Binder side chains at a carrier domain surface: a nanobody series

An arginine sets the character of this site. It sits on a loop of a small helical protein, between a glutamate and a phenylalanine, so that positive charge, negative charge and greasy surface lie within a few residues of one another. The target is a carrier domain-containing protein from Eubacteriales; carrier domains typically hold reaction intermediates on a flexible prosthetic arm while partner enzymes act on them. The binder is a nanobody of 121 residues. Every structure and every verdict on binding given here is computed, and nothing has been measured.

The target sequence is: MKVVKEVNMENQIKTLLAEILVELFGIDINTLPDEARDYPLLSERFGIEPYQMIIFMETVEEKFGIRVPESAIGERKFNTFNDIAKIIISEKGE

The starting nanobody sequence is: QVQLVESGGGLVQAGGSLRLSCAASGFTVNEAISWWYRQAPGKEREWVAAILRRSSLPWYADSVKGRFTISRDNAKNTVYLQMNSLKPEDTAVYYCNVRLPGLFGRSGQYWGQGTQVTVSA

Predicted structure:
Amino acid sequence: MKVVKEVNMENQIKTLLAEILVELFGIDINTLPDEARDYPLLSERFGIEPYQMIIFMETVEEKFGIRVPESAIGERKFNTFNDIAKIIISEKGE
Amino acid sequence: QVQLVESGGGLVQAGGSLRLSCAASGFTVNEAISWWYRQAPGKEREWVAAILRRSSLPWYADSVKGRFTISRDNAKNTVYLQMNSLKPEDTAVYYCNVRLPGLFGRSGQYWGQGTQVTVSA
């Protein structure tokens, strides 16, 4: 079923993405309130600096086997946990 | 060596206030992810507040939002939990927890011994 397959892929992506945040930054995004997943990662609230976001993006590209589009960077879409998950889903599914 | 020592617990009447302290040694609290958890008798340990590395903008569980405040004092290397408008259901052992991400040096997760908070009706 499309809906079940889409939910399973999204969950797998979010699980690995959350593991990357723990590994690099010690941030357990799934324990925080739901609003944290729509909050900008490049922010004082998360304590992530621009050079660290570059490391994070490179790690995401490596772990998922994707390339973040230049258009997503220019439009600042590599920004929140949920937005980044959308980028990954799009790049893996076409 | 990393050590966390909680203090400030006690018995308080409903509506009262307490301030918990978590004095840290072996690392700089500003470089850690600091959490307060609590565990009531017969229940699972649950988080109540978090303040992330170098951050001044904390996160709270819904059950304590507006009543509890987590903060960091870098000069004293101490994390606080200010608890206002206490309710009997806040009765629990409160634990300080820190996580040190590997990217920024010594990695690991560390717990304090816990401090008892008892809120009487």
């Amino acid at each position: 079923m499309k809906v079940v397959k889409e939910v399973n892929m999204e969950n797998q992506i979010k699980t690995l993405l959350a593991e990357i945040l723990v590994e690099l930054f010690g941030i357990d995004i799934n324990t925080l309130p739901d609003e944290a997943r729509d909050y900008p990662l490049l922010s004082e609230r998360f304590g992530i600096e621009p050079y660290q976001m570059i490391i994070f993006m490179e790690t995401v590209e490596e772990k998922f086997g994707i390339r973040v589009p230049e258009s997503a960077i220019g439009e600042r879409k590599f920004n929140t946990f949920n937005d980044i998950a959308k980028i990954i889903i799009s790049e893996k599914g076409e | 060596q990393v050590q966390l020592v909680e203090s400030g617990g006690g018995l308080v009447q409903a509506g009262g206030s307490l301030r918990l302290s978590c004095a840290a040694s072996g690392f700089t609290v500003n470089e850690a992810i600091s959490w307060w958890y609590r565990q009531a008798p017969g229940k699972e340990r649950e988080w109540v507040a978090a303040i992330l590395r170098r951050s001044s903008l904390p996160w709270y569980a819904d059950s304590v939002k507006g009543r509890f405040t987590i903060s960091r004092d870098n000069a004293k290397n101490t994390v606080y939990l200010q608890m206002n408008s206490l309710k009997p259901e806040d009765t629990a052992v409160y634990y300080c927890n820190v996580r040190l991400p590997g990217l920024f040096g010594r990695s690991g997760q560390y717990w304090g011994q816990g401090t008892q908070v008892t809120v009487s009706a």

Numbering runs sequentially along each chain. The arginine is R45 of the target, flanked by E44 and F46. Around it the target offers hydrophobic side chains from helices and loops, among them L24, F25, I27, L32, P33 and I55, together with exposed loop backbone and the acidic residues E23, D28 and E49. The starting nanobody has no confident predicted pose on this surface, so it is the first parent sequence without a defined set of contacts.

The first design carries P58L/R99H/F104M, one mutation in CDR2 and two in CDR3, and is a poorer predicted binder than the parent sequence, which is kept. P58L exchanges a rigid residue for a flexible hydrophobic one, R99H weakens a positive charge, and F104M removes an aromatic ring. Neither the parent nor the variant has a reliable pose, so no contact explains the result, and the three mutations cannot be separated.

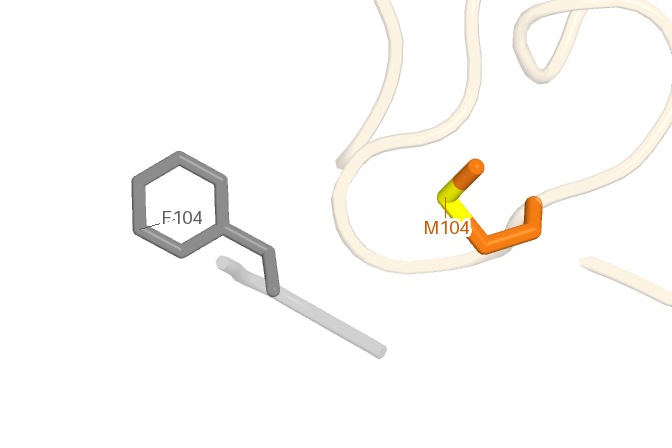
Close-up of F104M, with the old binder laid onto the new pose, the old side chain in gray and the new one in orange; no target residue is close enough to be drawn. In every panel, a dashed line is a polar contact in that particular model; the discussion ignores those that don't recur across predictions.

The next design, R53T/W59V/L103I, is also disfavored by the calculation, and the parent sequence stays. R53 and W59 lie in CDR2 and L103 in CDR3. The mutations remove a positive charge, replace a large aromatic side chain with a small aliphatic one, and change the branching of a leucine. Again there is no dependable pose on either side of the comparison, so the reason remains open.

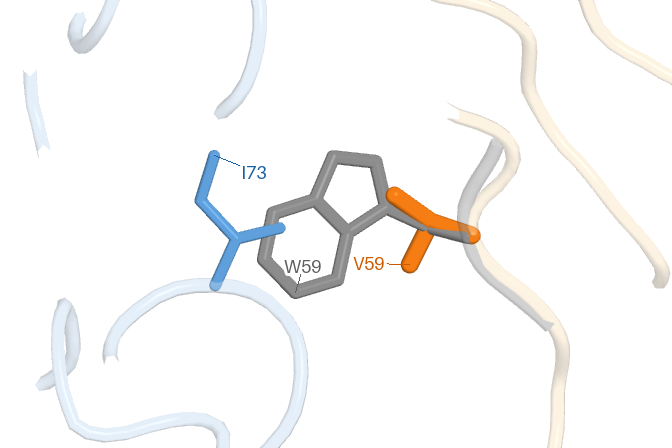
Close-up of W59V, with the old binder laid onto the new pose and target residue I73 drawn.

A50R/G102A places a long, charged side chain at the edge of CDR2 and a methyl group on a CDR3 glycine. Predicted affinity is lower, and the mutations are not carried forward. Arginine is much larger than alanine, and alanine allows less backbone freedom than glycine, but without a trustworthy pose neither property can be tied to the outcome.

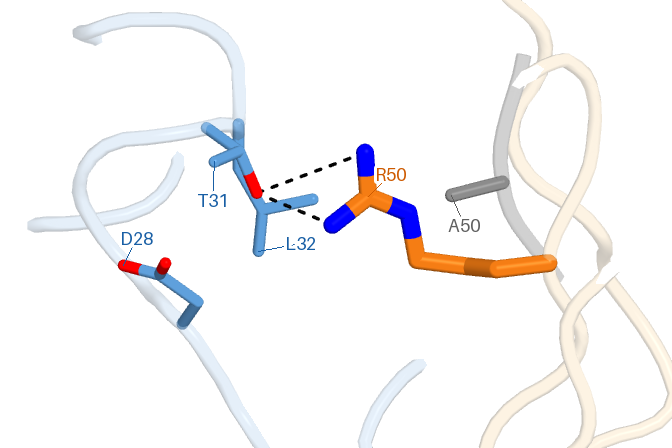
Close-up of A50R, with target residues D28, T31 and L32 drawn.

R53Q/L57Y/R99K, two mutations in CDR2 and one in CDR3, is a better predicted binder and becomes the parent sequence. Contacts can now be described, although two of the three are slight. Q53 brushes F25, F46 and G47 of the target, K99 lightly meets G26, and Y57 lies against R45. An aromatic ring is a reasonable neighbor for an arginine, which may help at position 57, but the gain belongs to the three mutations together.

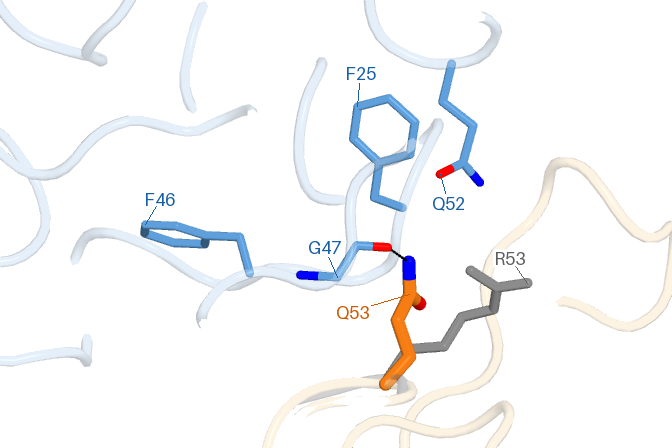
Close-up of R53Q, with target residues F25, F46, G47 and Q52 drawn.

F104I, a single mutation in CDR3, is predicted to be neutral: the calculation barely distinguishes it from the parent sequence, which is retained. Neither F104 nor I104 makes a lasting contact with the target, which probably accounts for the indifference. Nearby, the backbone of G102 gains a hydrogen bond with the backbone of E23, and that of L103 gains one with L24, yet these additions bring no clear predicted benefit.

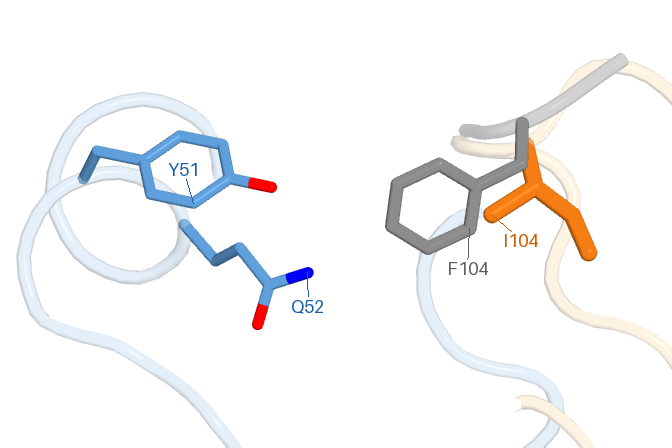
Close-up of F104I, with target residues Y51 and Q52 drawn.

I33G/P101A shortens one side chain in CDR1 and another in CDR3. The pair is strongly favored by the calculation, a large improvement, and both mutations enter the parent sequence. I33 had rested on G26 and I27 of the target, and G33 has no steady contact; A101 keeps the contact with F25 that P101 made. Elsewhere, W35 now reaches D28, and K99 sits against G26 and D28. The smaller side chains may leave room for this arrangement, in which K99 also lies near an opposite charge. The design does not show which mutation matters more.

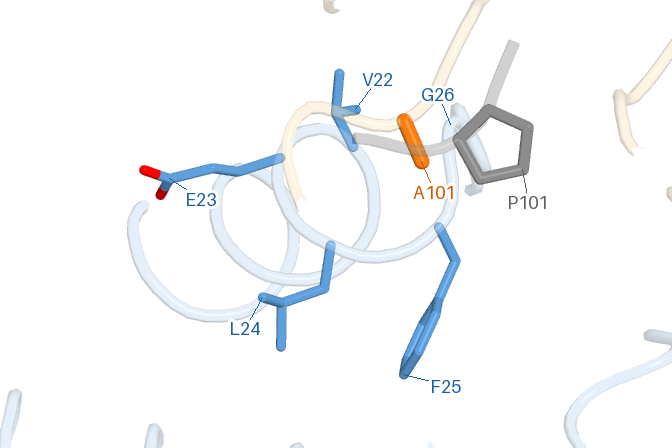
Close-up of P101A, with target residues V22, E23, L24, F25 and G26 drawn.

W59Q, alone in CDR2, is predicted to be severely damaging, and the parent sequence is unchanged. In the parent, W59 covers L32, P33, A36, Y39, R45 and F46, a broad patch spanning both hydrophobic residues and the arginine. With Q59 the confident pose disappears. Glutamine is smaller and polar, so it probably cannot replace the hydrophobic contact of the tryptophan. As no other residue changes, the loss can be assigned to this position.

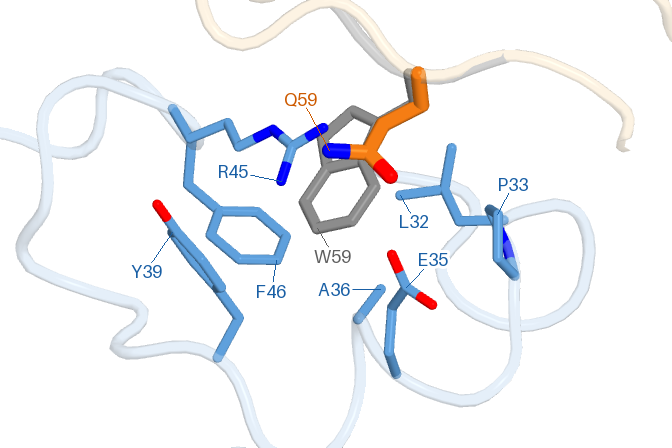
Close-up of W59Q, with the variant laid onto the earlier design's pose and target residues L32, P33, E35, A36, Y39, R45 and F46 drawn.

P58W/A101F/L103M adds two large aromatic residues and replaces a CDR3 leucine with methionine. It is a far poorer predicted binder, and the parent sequence remains. F101 touches more of the target than A101 did, spreading from F25 to V22, E23, L24 and G26. Against this, W58 only grazes R45, where the backbone of P58 had made a hydrogen bond, and M103 loses the packing of L103 on L24. S55 also leaves R45, and G102 loses its backbone bond with E23. A bulky residue at 101 may disturb its neighbors, but the three mutations are not separated.

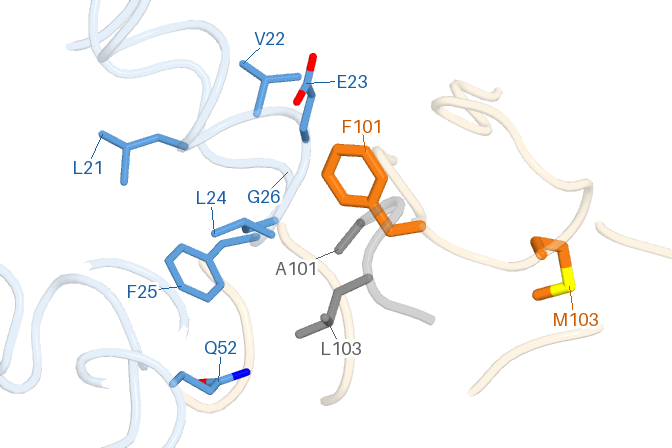
Close-up of A101F and L103M, with target residues L21, V22, E23, L24, F25, G26 and Q52 drawn.

Q53E/P58L/G102A is disfavored by the calculation, and none of its mutations is kept. Q53 had packed against I27 and G47 and formed a side-chain hydrogen bond to the backbone of F46; E53 only skims F25, F46 and G47. L58 lacks the backbone hydrogen bond that P58 made to R45, while A102 preserves the backbone pairing with E23. The new negative charge at 53 may be poorly suited to this largely uncharged patch, though P58L could equally contribute to the loss.

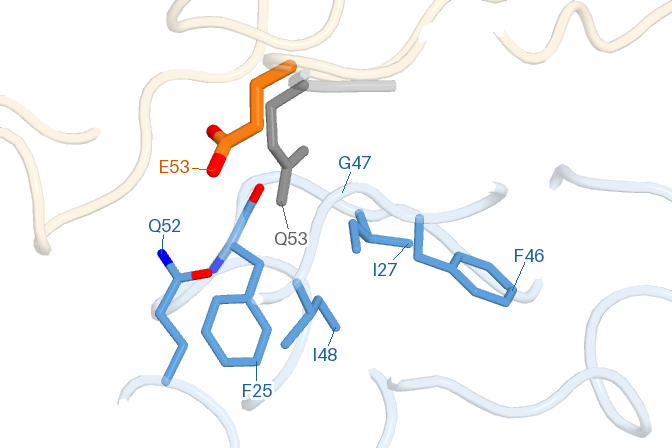
Close-up of Q53E, with target residues F25, I27, F46, G47, I48 and Q52 drawn.

L52D/Q53N/F104Y, with two mutations in CDR2 and one in CDR3, is predicted to be highly damaging, and the parent sequence stands. L52 had packed on I27 and F46, and Q53 had held the F46 backbone, whereas F104 had no steady contact to lose. The variant has no confident pose. A charged aspartate is a poor substitute for leucine beside two hydrophobic residues, which makes L52D a plausible cause, although the combination does not prove it.

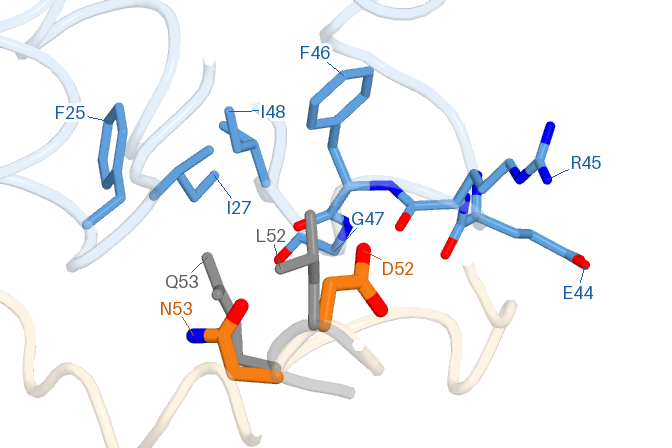
Close-up of L52D and Q53N, with the variant laid onto the earlier design's pose and target residues F25, I27, E44, R45, F46, G47 and I48 drawn.

Q53N/Y57A/A101V is predicted to be tolerated, with an outcome close to that of the parent sequence, which is retained. N53 still hydrogen-bonds through its side chain to target backbone, now at F25 and F46, and still packs on G47. A57 remains against E44 and R45 despite its small size, and V101 extends the contact with F25 to E23 and L24. W59 gains a hydrogen bond to the R45 backbone as S55 loses one there, and G102 loses its bond with E23. Gains and losses appear to offset each other.

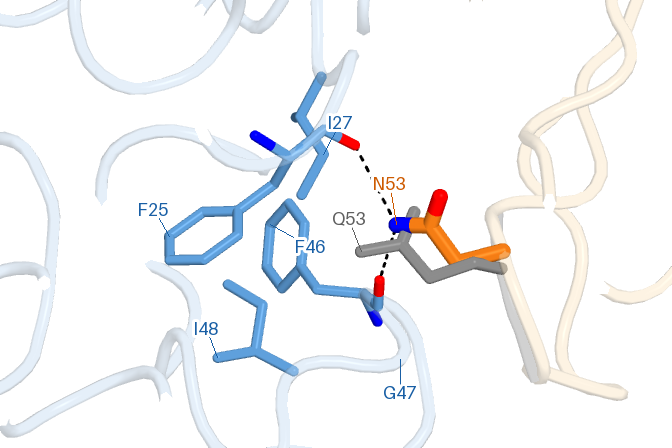
Close-up of Q53N, with target residues F25, I27, F46, G47 and I48 drawn.

S56N/P58W/A101S gives a poorer predicted binder, so the parent sequence continues. N56 grazes E44 just as S56 did. S101 keeps its place on F25 and adds a side-chain hydrogen bond to the backbone of L24, while L103 gains contact with Q52 and I55. The losses lie in CDR2: W58 has no steady contact in place of the P58 backbone bond to R45, S55 no longer packs on R45, and Q53 leaves G47. The missing CDR2 contacts may outweigh the CDR3 gains, but no one mutation can be held responsible.

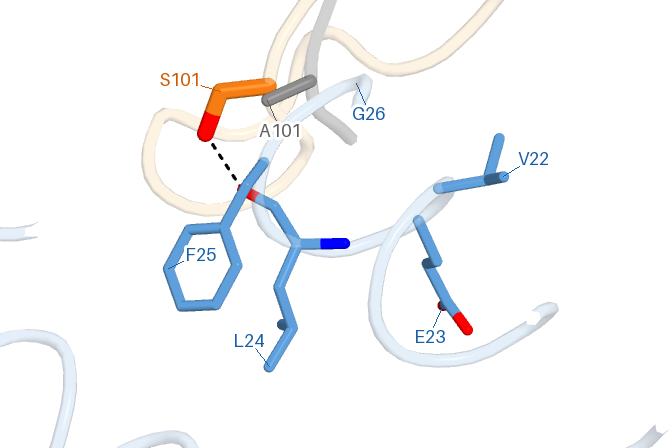
Close-up of A101S, with target residues V22, E23, L24, F25 and G26 drawn.

R54Q, a single CDR2 mutation, is predicted to be advantageous, a plain improvement, and it becomes part of the parent sequence. R54 had formed a salt bridge with E49 as well as side-chain hydrogen bonds to Q52 and to the backbone of G47. Q54 gives up the salt bridge, keeps both hydrogen bonds and packs on G47. Around it, W35 reaches I27, and Q53 shifts from packing on G47 to packing on F25 while bonding to the G47 backbone. An uncharged side chain may pay less to shed water here, which could offset the lost salt bridge.

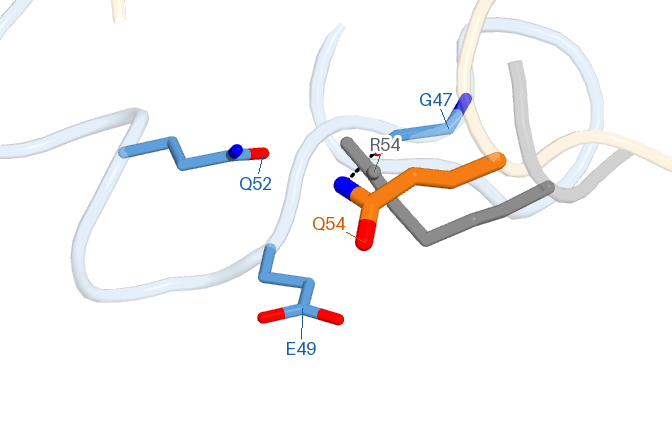
Close-up of R54Q, with target residues G47, E49 and Q52 drawn.

Y57Q/P58D/W59F changes three consecutive CDR2 residues and is far less favored by the calculation; the parent sequence is kept. Q57 stays against R45, as Y57 did. D58 loses the backbone hydrogen bond to R45, and F59 holds L32, P33 and Y39 but gives up A36, R45 and F46. Hydrogen bonds from Q53 to the F46 backbone and from Q54 to Q52 also disappear. Phenylalanine is aromatic but smaller than tryptophan, which may explain its narrower reach; the share due to each mutation is unknown.

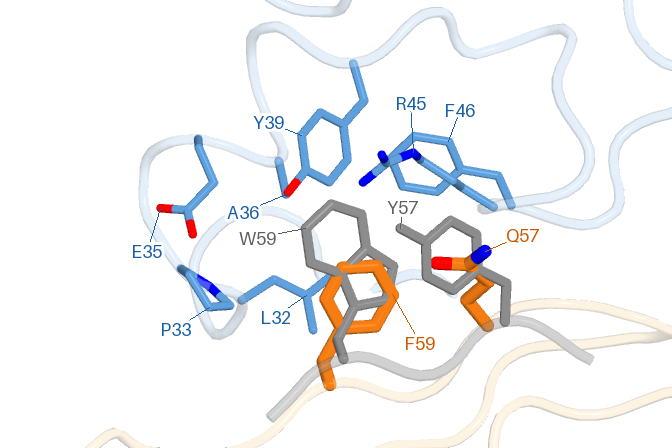
Close-up of W59F and Y57Q, with target residues L32, P33, E35, A36, Y39, R45 and F46 drawn.

Y57K/L100F, one mutation in CDR2 and one in CDR3, is predicted to be harmless but brings no gain, and the parent sequence does not change. K57 places a positive charge close to that of R45, yet it packs there and forms a hydrogen bond to Y39. F100 has only marginal contact, much like L100. W59 adds E35 to its neighbors, while W35 loses I27, Q53 loses F25 and Q54 loses the G47 backbone. The new bond to Y39 may compensate for the unfavorable pairing of like charges.

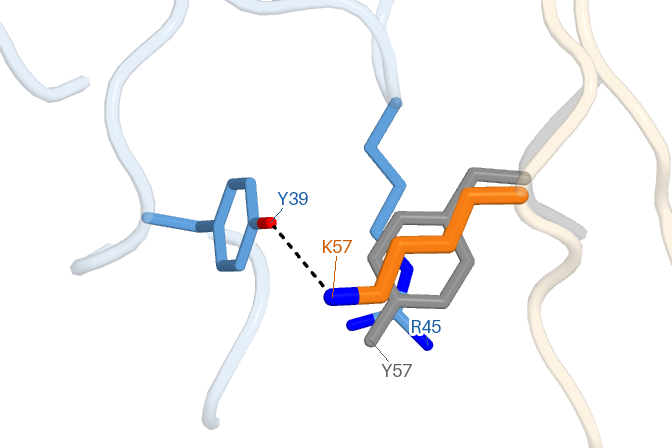
Close-up of Y57K, with target residues Y39 and R45 drawn.

S55K/W59Q is a much poorer predicted binder, and the parent sequence stays in place. S55 had made side-chain hydrogen bonds to the backbone of E44 and R45, and W59 had covered the patch from L32 to F46. No confident pose remains. The removal of the tryptophan is probably sufficient, since W59Q alone has the same effect in the earlier parent. Whether the larger, positively charged K55 adds to the damage near R45 cannot be told.

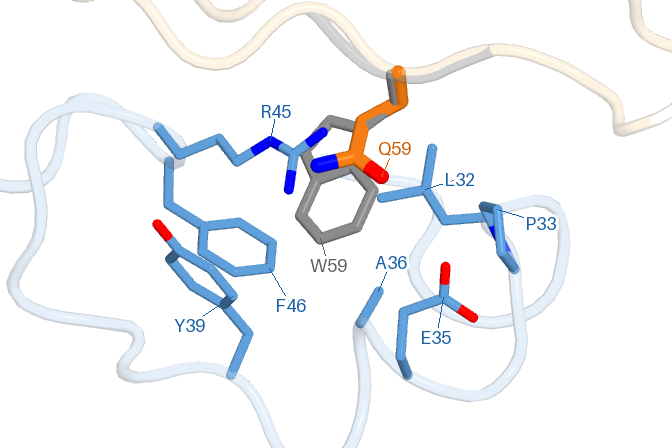
Close-up of W59Q, with the variant laid onto the earlier design's pose and target residues L32, P33, E35, A36, Y39, R45 and F46 drawn.

L52I, a single and conservative CDR2 mutation, is nevertheless predicted to be harmful, and the parent sequence is preserved. I52 packs on I27 and F46 exactly as L52 does. The differences lie beside it: Q53 loses its hydrogen bond to the F46 backbone, and Q54 loses those to Q52 and the G47 backbone. Isoleucine has the same size as leucine but branches closer to the backbone, which may disturb these neighboring polar contacts.

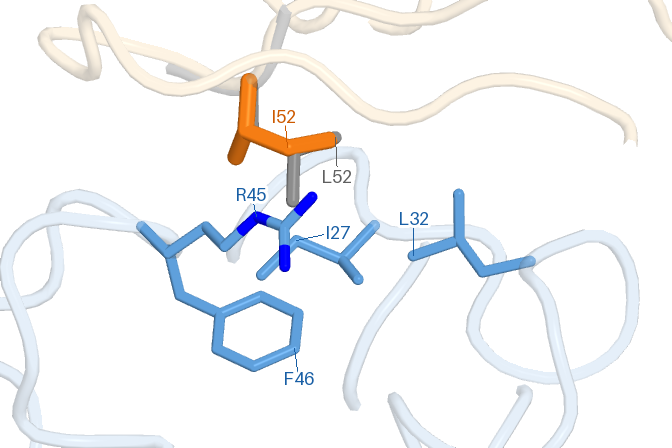
Close-up of L52I, with target residues I27, L32, R45 and F46 drawn.

Y57E, again a lone CDR2 mutation, leaves predicted affinity essentially unchanged, and the parent sequence is retained. E57 still packs on R45, as Y57 does, but its negative charge also comes close to that of E44. Attraction to the arginine and repulsion from the glutamate may roughly cancel.

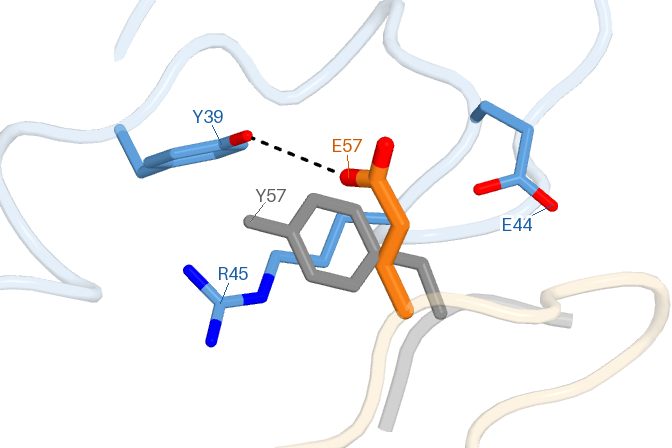
Close-up of Y57E, with target residues Y39, E44 and R45 drawn.

S55Y/K99H/L100H is predicted to be very damaging, and no part of it is carried forward. Y55 merely grazes E44, where S55 had hydrogen-bonded to the backbone of E44 and R45. H99 holds G26 and gains V22 but leaves D28, and H100 loses the faint contacts of L100. W59 gains a hydrogen bond to the R45 backbone, while W35 loses I27, and Q53 and Q54 lose hydrogen bonds to the backbone of F46 and G47. The bulk of tyrosine may not suit the place of serine, but the three mutations are not resolved.

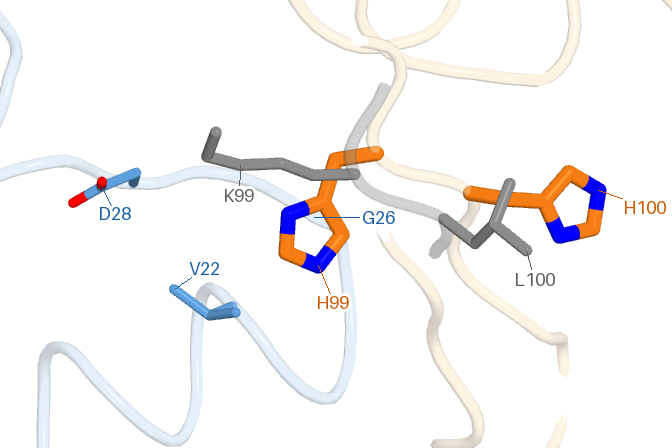
Close-up of K99H and L100H, with target residues V22, G26 and D28 drawn.

The best design of the series is therefore the parent sequence that R54Q completes. It differs from the starting nanobody by I33G, R53Q, R54Q, L57Y, R99K and P101A, and it is a far better predicted binder, with a confident predicted interface.

The final nanobody sequence is: QVQLVESGGGLVQAGGSLRLSCAASGFTVNEAGSWWYRQAPGKEREWVAAILQQSSYPWYADSVKGRFTISRDNAKNTVYLQMNSLKPEDTAVYYCNVKLAGLFGRSGQYWGQGTQVTVSA

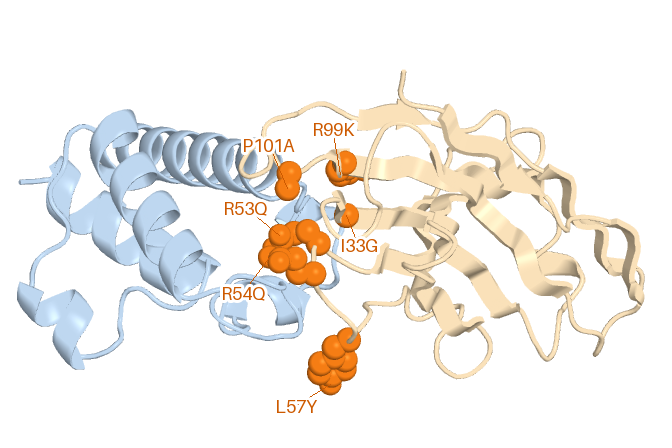
The whole final complex, with the target in pale blue, the binder in pale orange, and the side chains that differ from the start shown as orange spheres.

Taken together, the predictions favor a binder that meets this target with a hydrophobic CDR2 core, bordered by uncharged polar side chains and supported by the CDR3 backbone. Position 59 is the clearest requirement. It favors tryptophan, whose large aromatic surface spans L32, P33, A36, Y39, R45 and F46; glutamine alone removes the confident pose, and valine and phenylalanine appear only in losing combinations. W47, in the framework, extends this contact over T31, L32 and P33, and W35 covers I27, D28, T31 and L32, although neither tryptophan is varied here. Position 52 favors leucine against I27 and F46, since even isoleucine is predicted to be worse, and a charge there is best avoided.

Next to this core, positions 53 and 54 suit neutral side chains able to hydrogen-bond to the loop backbone around F46 and G47. Glutamine serves at both; asparagine at 53 is tolerated in one combination, and glutamate there appears only in a poorer one. At 54, glutamine is preferred to arginine despite the lost salt bridge. Serine at 55 bonds to the backbone of E44 and R45, and the larger lysine and tyrosine occur only in strongly disfavored designs. Proline at 58 provides a backbone hydrogen bond to R45, and no design that replaces it improves, although other mutations are always present. Position 57 is more forgiving: glutamate alone is neutral, and alanine and lysine are tolerated in company, so contact with R45 does not demand one particular side chain.

In CDR3, lysine at 99 lies near D28, a sensible match of charge. Position 101 accepts small residues such as alanine, and valine is tolerated in combination; phenylalanine touches more of the target but belongs to a much poorer design. G102 and L103 pair with the backbone of E23 and L24, and L103 also fills a space beside L24, F25, Q52 and I55, so leucine is a sound choice to keep. Position 104 makes no steady contact and has little influence when changed to isoleucine. On this surface, then, the predictions favor preserving the tryptophan and leucine core, keeping its polar border neutral, and judging a substitution by what happens to neighboring contacts as well as by the number it makes itself.